# Mutating an antibody Fv against a Bacillota N-acetyltransferase

The starting design is an antibody Fv facing an N-acetyltransferase from Bacillota.

Target: MIRKIEKDDKELFLRLTRAFYASPAVLHSVPDSYHTAVFEEMMRSDVYAEGYFLLADDGTVSGYALLAKTYSHEAGGLVVWIEEIYTAPEARGKGLGSEFFTFLEKRYGGVARRLRLETEPENERAEALYRRLGFEALGYRPFYKELNCDERNV

Starting design: VH: EVKLVESGGGLVQPGGSLRLACATSGFDFSEKMMSWVRQPPGKALEWLGFITDEENDDTTEYSASVKGRFTISRDNSQSSLYLQMNTLRAEDSATYYCARLIVDSGGPNSYWGQGTLVTVSA VL: DIVMTQSPSSLAVSAGEKVTMNCKSSQSLFKKLIDVNLLAWYQQKPGQSPKLLITWASNRASGVPDRFTGSGSGTDFALTISSVQAEDLAVYYCKQSYSRPTFGGGTKLEIK

Here is the predicted structure of the unmutated complex.
């Protein structure tokens, strides 16, 4: 089951994101304040970020997913990025990931022009899954540059 | 203000049927998962089941004590939750509460109605 | 289903006294994913609906007085009222949410 993250979920969300960022799946830690910052942004507006809990069939929490939204000239409208999708080790292989993609197609069908995600080039299992779900590889190489926005408060 | 108001309770004979309603206001009902809980007179609370929301296709889950006899449903256009109770037995006599109760976050999202009394007797 | 056992079934104390009531589960309620025990405490005053007091074994819900303290982990939990007030006359229930919810049998608190 898929449940939208709401204001009363702050402590639950922070525990899940800390668990994810402490897991072997994440190579780079982030300051703890970043978990609070993204929660507050999701509660302020759904323009940039939106979050969901992934629940087992009995309603127990099993993970979370985080979306980012952009407008793309190339796609002709709204693009929804699947930024993070995390499931507990004990909940994996039970279809929660596929359920979340089905949920997104229902939620954003007729609203968004494109779903996007990124995976490591070496992750053949994830690539096979995404192709089975109807994703196609883009030929662009991503680049980033850190800006000094985090230093503005010093 | 979050409000939940149960109705439809009353006296019914064993083997009979009854439909409870829960009128809700003060929140976006279509986006909330809902539960039924009962309490026999002078006894402990018993969770009966829950229903998911529209985005999760209104799927249901039941306790073993009522599975196959009770049906939870909702009408999102009327912000209303329902409990259809069939093949009623004396042990089903209780006050029935609707609740906004999520298994994993039983915290601030835990809202209860005032309850409606069901009495099953000959 | 997880069985919840509360003790004592009832107790009577004078106002201002400290009370402790216990809740035991048939299996661990510790959720490793979020590092919490999925146990809640509810207060039900006569003629009223249940009211949430404690989540995750030890977190007081909003508006709950500091005299209410939840403790314990795994299978053994306690609710403590440090200085009982007349308005604390109620039945207290523990509830697990580790799986399909189940409630304890309740502890009835009376004020002498």
């Amino acid at each position: 089951m898929i449940r939208k993250i709401e204001k009363d979920d702050k402590e639950l969300f922070l525990r899940l994101t800390r668990a994810f960022y402490a897991s072997p799946a994440v190579l780079h830690s982030v300051p703890d304040s970043y978990h609070t910052a993204v929660f507050e942004e999701m509660m302020r507006s759904d323009v940039y970020a939106e979050g969901y809990f992934l629940l087992a069939d009995d309603g127990t929490v099993s993970g979370y997913a985080l979306l980012a939204k952009t407008y793309s000239h190339e796609a002709g409208g709204l693009v929804v990025w699947i930024e993070e999708i995390y499931t507990a080790p004990e909940a994996r292989g039970k279809g929660l990931g596929s359920e979340f993609f089905t949920f997104l197609e229902k939620r954003y069908g007729g609203v968004a022009r494109r779903l996007r995600l990124e995976t490591e080039p070496e992750n053949e299992r994830a690539e096979a899954l995404y192709r089975r779900l109807g994703f196609e590889a883009l030929g662009y190489r991503p680049f980033y540059k850190e800006l000094n926005c985090d230093e503005r408060n010093v | 203000e979050v409000k939940l108001v149960e109705s439809g309770g009353g006296l019914v004979q064993p083997g009979g049927s009854l439909r409870l309603a829960c009128a809700t206001s003060g929140f976006d009902f279509s986006e909330k998962m809902m539960s039924w809980v009962r309490q026999p007179p002078g006894k402990a609370l018993e969770w009966l089941g829950f229903i998911t929301d529209e985005e999760n296709d209104d799927t249901t889950e039941y306790s073993a004590s009522v599975k196959g006899r009770f049906t939870i449903s909702r009408d999102n256009s009327q912000s209303s939750l329902y409990l259809q109770m069939n093949t009623l037995r004396a042990e089903d006599s209780a006050t029935y509460y609707c609740a906004r109760l999520i298994v994993d976050s039983g915290g601030p999202n835990s809202y209860w109605g005032q309850g409606t009394l069901v009495t099953v007797s000959a | 289903d997880i069985v919840m056992t509360q003790s004592p079934s009832s107790l009577a104390v004078s106002a201002g006294e400290k009370v402790t009531m216990n809740c035991k589960s048939s299996q661990s309620l510790f959720k490793k994913l979020i590092d919490v025990n999925l146990l809640a405490w509810y207060q039900q005053k006569p003629g009223q609906s249940p009211k949430l007091l404690i989540t995750w074994a030890s977190n007081r819900a909003s508006g709950v007085p500091d005299r209410f303290t939840g403790s314990g982990s795994g299978t053994d939990f306690a609710l403590t009222i440090s200085s009982v007030q007349a308005e604390d006359l109620a039945v207290y229930y523990c509830k697990q949410s580790y799986s399909r919810p189940t409630f304890g049998g309740g502890t009835k608190l009376e004020i002498k």

Residues are numbered sequentially along each chain, without antibody-specific numbering. All structures here are predictions, and effects on binding are computed from them, not measured.

Heavy CDR-H2 lies against target M1 and I2 and reaches F103 and K106, while heavy K32 pairs with target E6. The light chain covers the target helix bearing E11, L12, R15 and L16. Each mutant is compared with the reference, the best design so far.

## Heavy P108E + light V36F

What happens with an acid at heavy P108, which rests on target D8, and a ring at light V36, which rests on target R15? The mutant underperforms badly in silico and has no reliable pose. Glutamate may repel D8, or phenylalanine may crowd the helix.

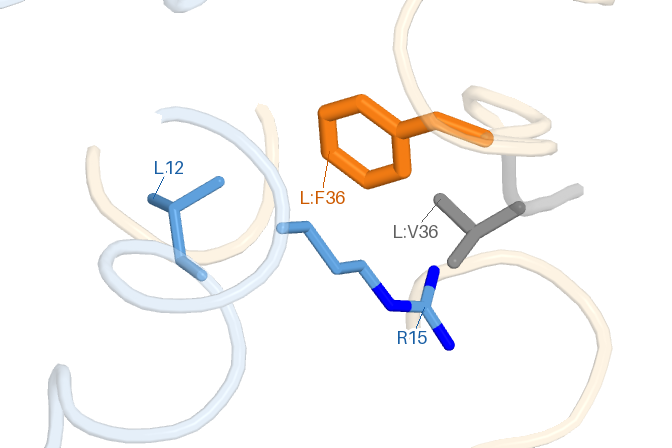
Light V36F beside target L12 and R15, with the old side chain gray, the new one orange and the target's residues blue. Here and below, any dashes link polar atoms that lie close in one sampled model; the text goes by what most predictions agree on, which may be fewer bonds.

## Heavy V103Y + light I34W

Is there room for two aromatics? Heavy V103 grazes target D58, G59 and T60. Light I34 packs against target L12, R15 and L16, and its backbone hydrogen-bonds to R15. The pair is predicted to be very harmful. The complex cannot be placed confidently, perhaps because one or both rings are too bulky.

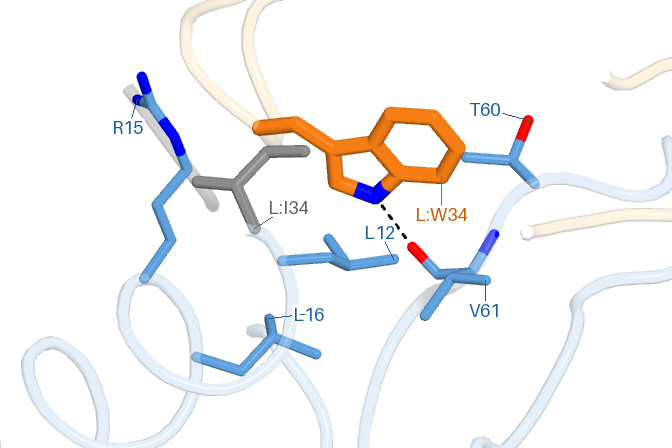
Light I34W with target L12, R15, L16, T60 and V61.

## Heavy N56G + heavy V103I

What if one side chain goes and another grows? Heavy N56 lies against target M1 and I2 and hydrogen-bonds to the I2 backbone, while heavy V103 only skims the target's D58–T60 loop. This mutant outperforms the start in silico and becomes the reference.

Heavy G56 bonds backbone to backbone with target I2, and heavy I103 packs on target G59 and T60. Heavy E31 gains a salt bridge to target K4 and heavy D53 meets target R3, though heavy M33 leaves target M1 and L55. Glycine may let its loop settle against the strand while isoleucine fills a gap, but their contributions cannot be separated.

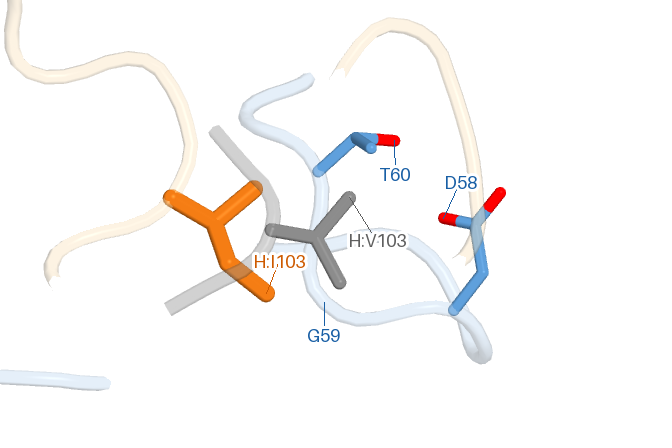
Heavy V103I beside target D58, G59 and T60.

## Heavy E31T + light I34T

Can threonine replace both heavy E31, now paired with target K4, and light I34, seated on target L12, R15 and L16? The exchange is expected to hurt greatly. Heavy T31 merely brushes target E6, and light T34 keeps R15 and L16 but loses L12. The missing salt bridge and reduced hydrophobic cover are both plausible causes.

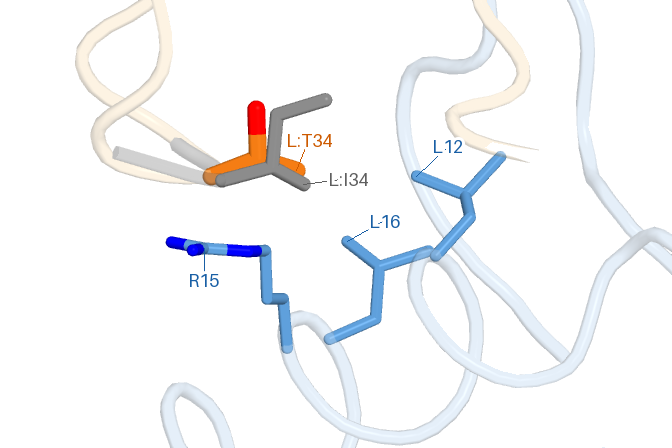
Light I34T with target L12, R15 and L16.

## Heavy E55K + light I34L

How does a charge reversal fare alongside an isomer swap? Heavy E55 lies against target K4, Y52 and F103, and light I34 against target L12, R15 and L16. In silico the mutant underperforms by a wide margin, with no dependable binding mode. Lysine may be repelled by K4, and leucine branches differently, so either could be responsible.

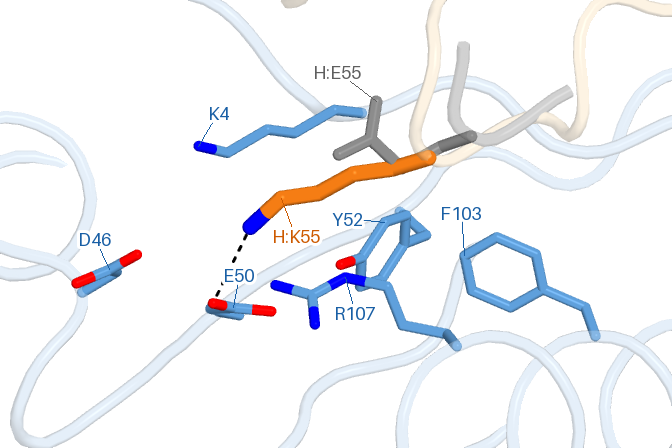
Heavy E55K amid target K4, Y52, F103 and R107.

## Heavy N109I + light K31Y

What follows from replacing two hydrogen-bonding residues? Heavy N109 bonds to target D8, and light K31 touches target V61 and bonds to its backbone. These mutations are predicted to be highly harmful, and the pose becomes uncertain. Isoleucine's side chain cannot hydrogen-bond, and tyrosine may not reproduce lysine's approach to V61.

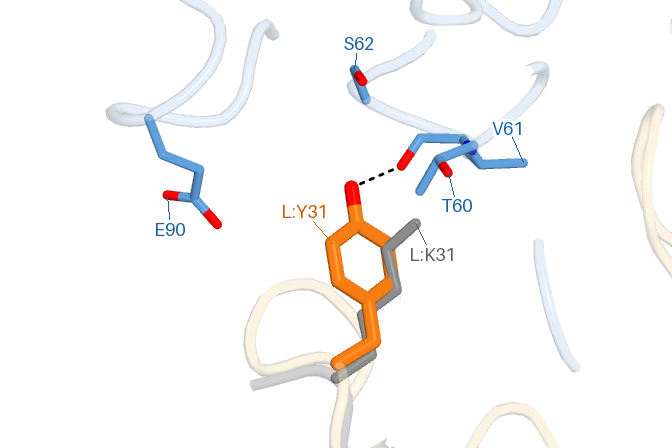
Light K31Y near target T60, V61, S62 and E90.

## Heavy D53E + heavy G56R

Can CDR-H2 take longer side chains? Heavy D53 touches target R3 and hydrogen-bonds to the K4 backbone, while heavy G56 bonds to the backbone of target I2. The combination is expected to hurt severely. No trustworthy pose emerges, possibly because these short-range bonds leave little room for extra length.

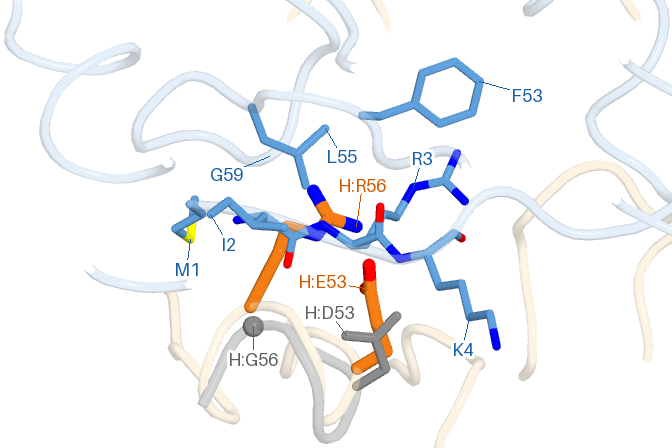
Heavy G56R and D53E laid onto the earlier design's pose, near target M1, I2, R3 and K4.

## Heavy G56N + heavy S105Y

What if asparagine returns at heavy G56, the backbone partner of target I2, and tyrosine replaces heavy S105, which grazes target D8, D9 and L12? The mutant heavily underperforms the reference in silico.

Heavy N56 resumes its original contacts, and heavy Y105 lies on target T60. Heavy E31 and D53 lose their hold on the target's R3–K4 stretch. That undoes gains that arrived with glycine and hints that it enables them, although tyrosine could also shift the pose.

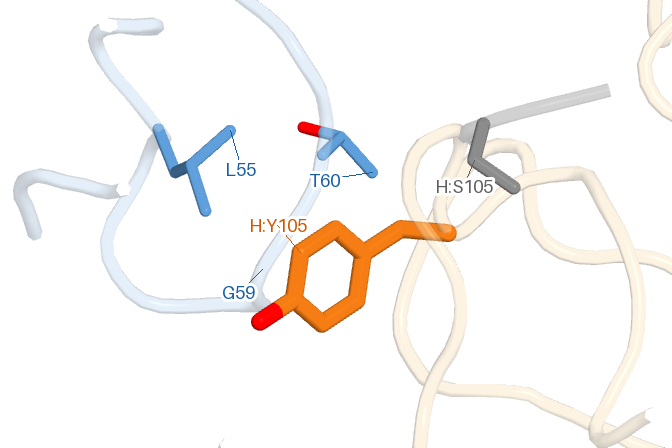
Heavy S105Y near target L55, G59 and T60, with the old binder laid onto the new pose.

## Heavy E31Q + heavy R100Y

What happens when two charges are removed? Heavy E31 forms a salt bridge with target K4, and heavy R100 forms one with target E6. This is predicted to be strongly harmful. Neither new residue keeps a steady contact, and heavy G56 and I103 lose theirs to target I2, G59 and T60. One or both charge pairs may help align the heavy loops.

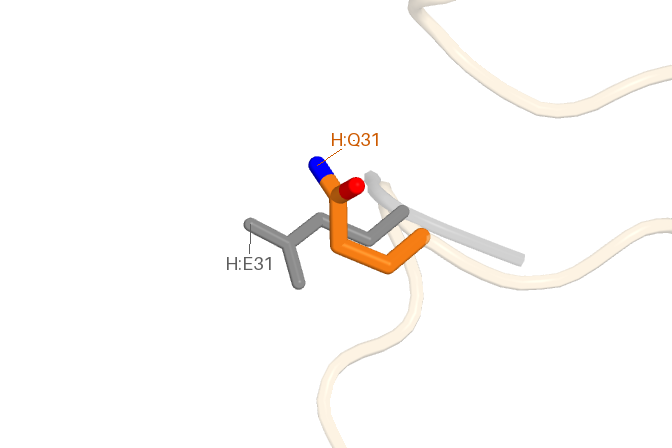
Heavy E31Q, with the old binder laid onto the new pose and no target residue close enough to draw.

## Light W56F + light Y98G

Can the light chain manage with less aromatic surface? Light W56 covers target E11, L12 and R15, whereas light Y98 hardly reaches target T60. The trimming is expected to hurt a great deal, leaving the pose unresolved. Phenylalanine may cover the helix less well, or glycine may loosen CDR-L3.

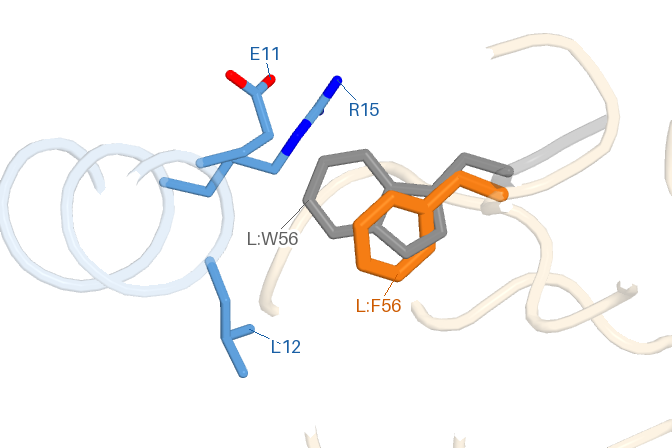
Light W56F beside target E11, L12 and R15.

## Heavy I102R + light L33M

How do longer, flexible side chains do? Heavy I102 sits loosely near target R3, E6, D8 and D9, and light L33 packs against target L16, S62, Y86 and A88. The mutant underperforms in silico.

Heavy R102 forms salt bridges with target E6 and D9 and bonds to the D8 backbone, but comes close to the positive R3. Light M33 trades target Y86 for V61. Repulsion or altered packing may outweigh the new bonds.

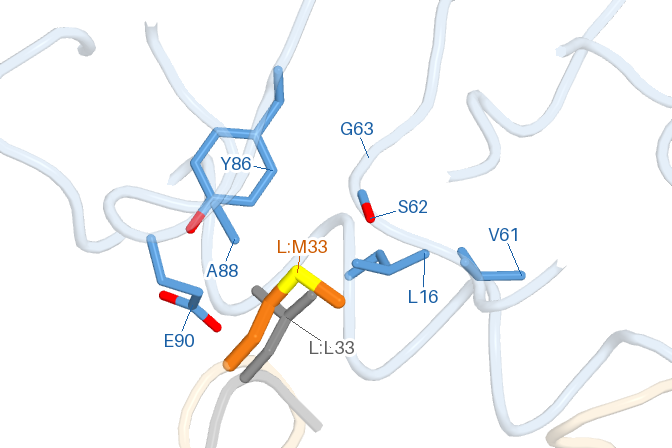
Light L33M among target L16, V61, S62, Y86 and A88.

## Heavy E55Y + heavy I102L

What about tyrosine at heavy E55, against target K4, Y52 and F103, with leucine at heavy I102, loosely beside target R3, E6, D8 and D9? Together they are predicted to be helpful, and the mutant becomes the reference.

Heavy Y55 keeps its neighbors and adds target R107, and heavy L102 packs on target E6 and D8. A ring plausibly suits this patch of aromatics and long basic side chains, and leucine may fit snugly without bringing a charge near R3. Neither mutation is tested alone.

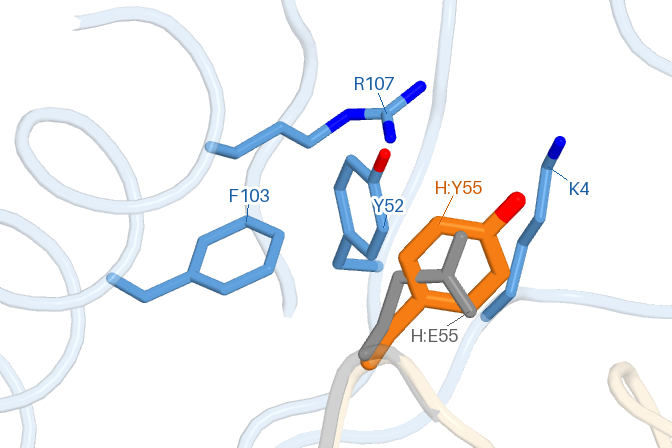
Heavy E55Y with target K4, Y52, F103 and R107.

## Heavy K32Y + light I34M

Can tyrosine stand in for heavy K32, which lies on target E6, and methionine for light I34, on target L12, R15 and L16? The mutant underperforms drastically in silico, and its placement is unreliable. Removing a positive charge near E6 may be costly, as may losing isoleucine's compact, branched shape.

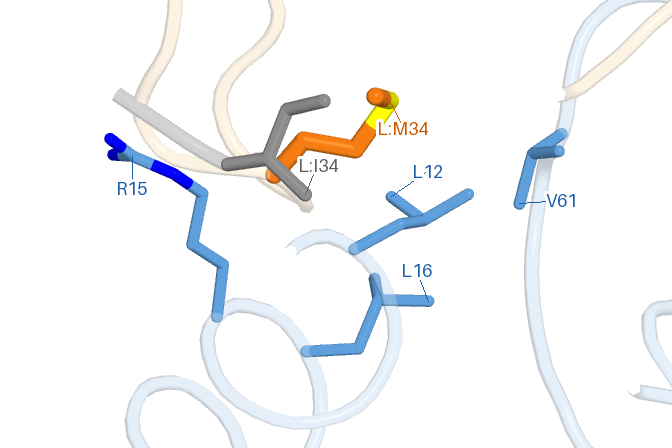
Light I34M beside target L12, R15, L16 and V61.

## Heavy T52V + heavy N109S

What do two modest swaps do? Heavy T52 skims target M1 and I2, and heavy N109 hydrogen-bonds to target D8. They are predicted to be harmless but bring no clear gain, so the reference stays. Heavy V52 packs on target R3, heavy S109 only brushes D8, and light R100 picks up target D58. The lost bond may be dispensable, or offset by the new packing.

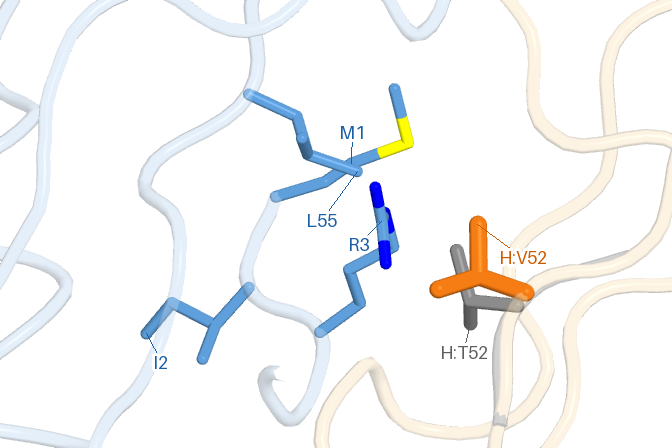
Heavy T52V near target M1, I2, R3 and L55.

## Heavy K32Y + heavy S105H

How do rings fare at heavy K32, against target E6, and heavy S105, now hydrogen-bonded to target D9 and the D8 backbone? They are expected to hurt substantially.

Heavy Y32 only grazes target E6 and D8, while heavy H105 lies on the target's D58–T60 loop and bonds to the D58 backbone. Target E6 loses heavy R100 and L102 and faces the like charge of heavy E31. As with tyrosine earlier, a ring at heavy 105 may displace CDR-H3, though K32Y could contribute.

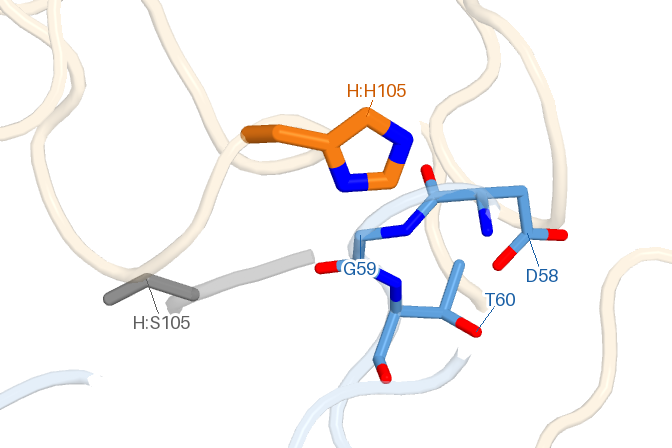
Heavy S105H near target D58, G59 and T60, with the old binder laid onto the new pose.

## What this target wants

The best design carries heavy E55Y + N56G + I102L + V103I. It far outperforms the start in silico and has a confidently predicted interface.

Final design: VH: EVKLVESGGGLVQPGGSLRLACATSGFDFSEKMMSWVRQPPGKALEWLGFITDEYGDDTTEYSASVKGRFTISRDNSQSSLYLQMNTLRAEDSATYYCARLLIDSGGPNSYWGQGTLVTVSA VL: DIVMTQSPSSLAVSAGEKVTMNCKSSQSLFKKLIDVNLLAWYQQKPGQSPKLLITWASNRASGVPDRFTGSGSGTDFALTISSVQAEDLAVYYCKQSYSRPTFGGGTKLEIK

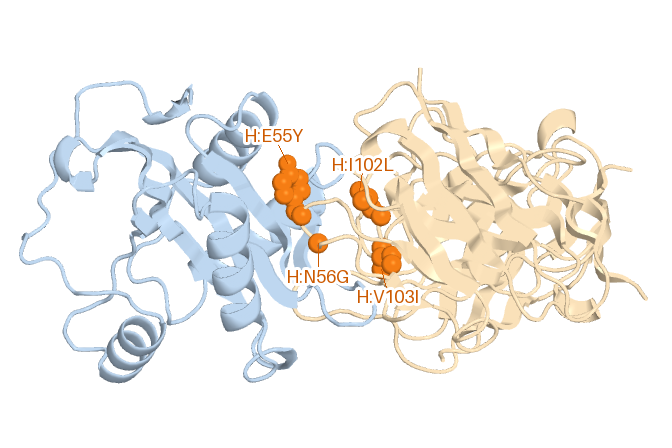
The whole final complex, target pale blue and binder pale orange, with side chains that differ from the start as orange spheres.

Because mutations come in pairs, preferences at single positions are inferences. Along the target's first strand, the predictions favor glycine at heavy 56 against I2 and a short acid at heavy 53 by R3 and K4. They also favor an aromatic at heavy 55 against target Y52, F103 and R107. Complementary charges remain throughout the best design: heavy E31 with target K4, heavy R100 and K32 by target E6, and heavy D57 with target K106.

In CDR-H3, they favor branched aliphatics at heavy 102 and 103, against target E6 and D8 and target G59 and T60 respectively, with a small polar residue at heavy 105. On the light chain, they favor keeping L33, I34, V36 and W56 over the target's E11–L16 helix, and K31 at target V61.

The predictions argue against rings at heavy 32, 103 and 105, positive charges at heavy 55 and 102, and neutralizing heavy E31. They also discourage replacing light I34, since every mutant that does so, even conservatively, is expected to hurt greatly.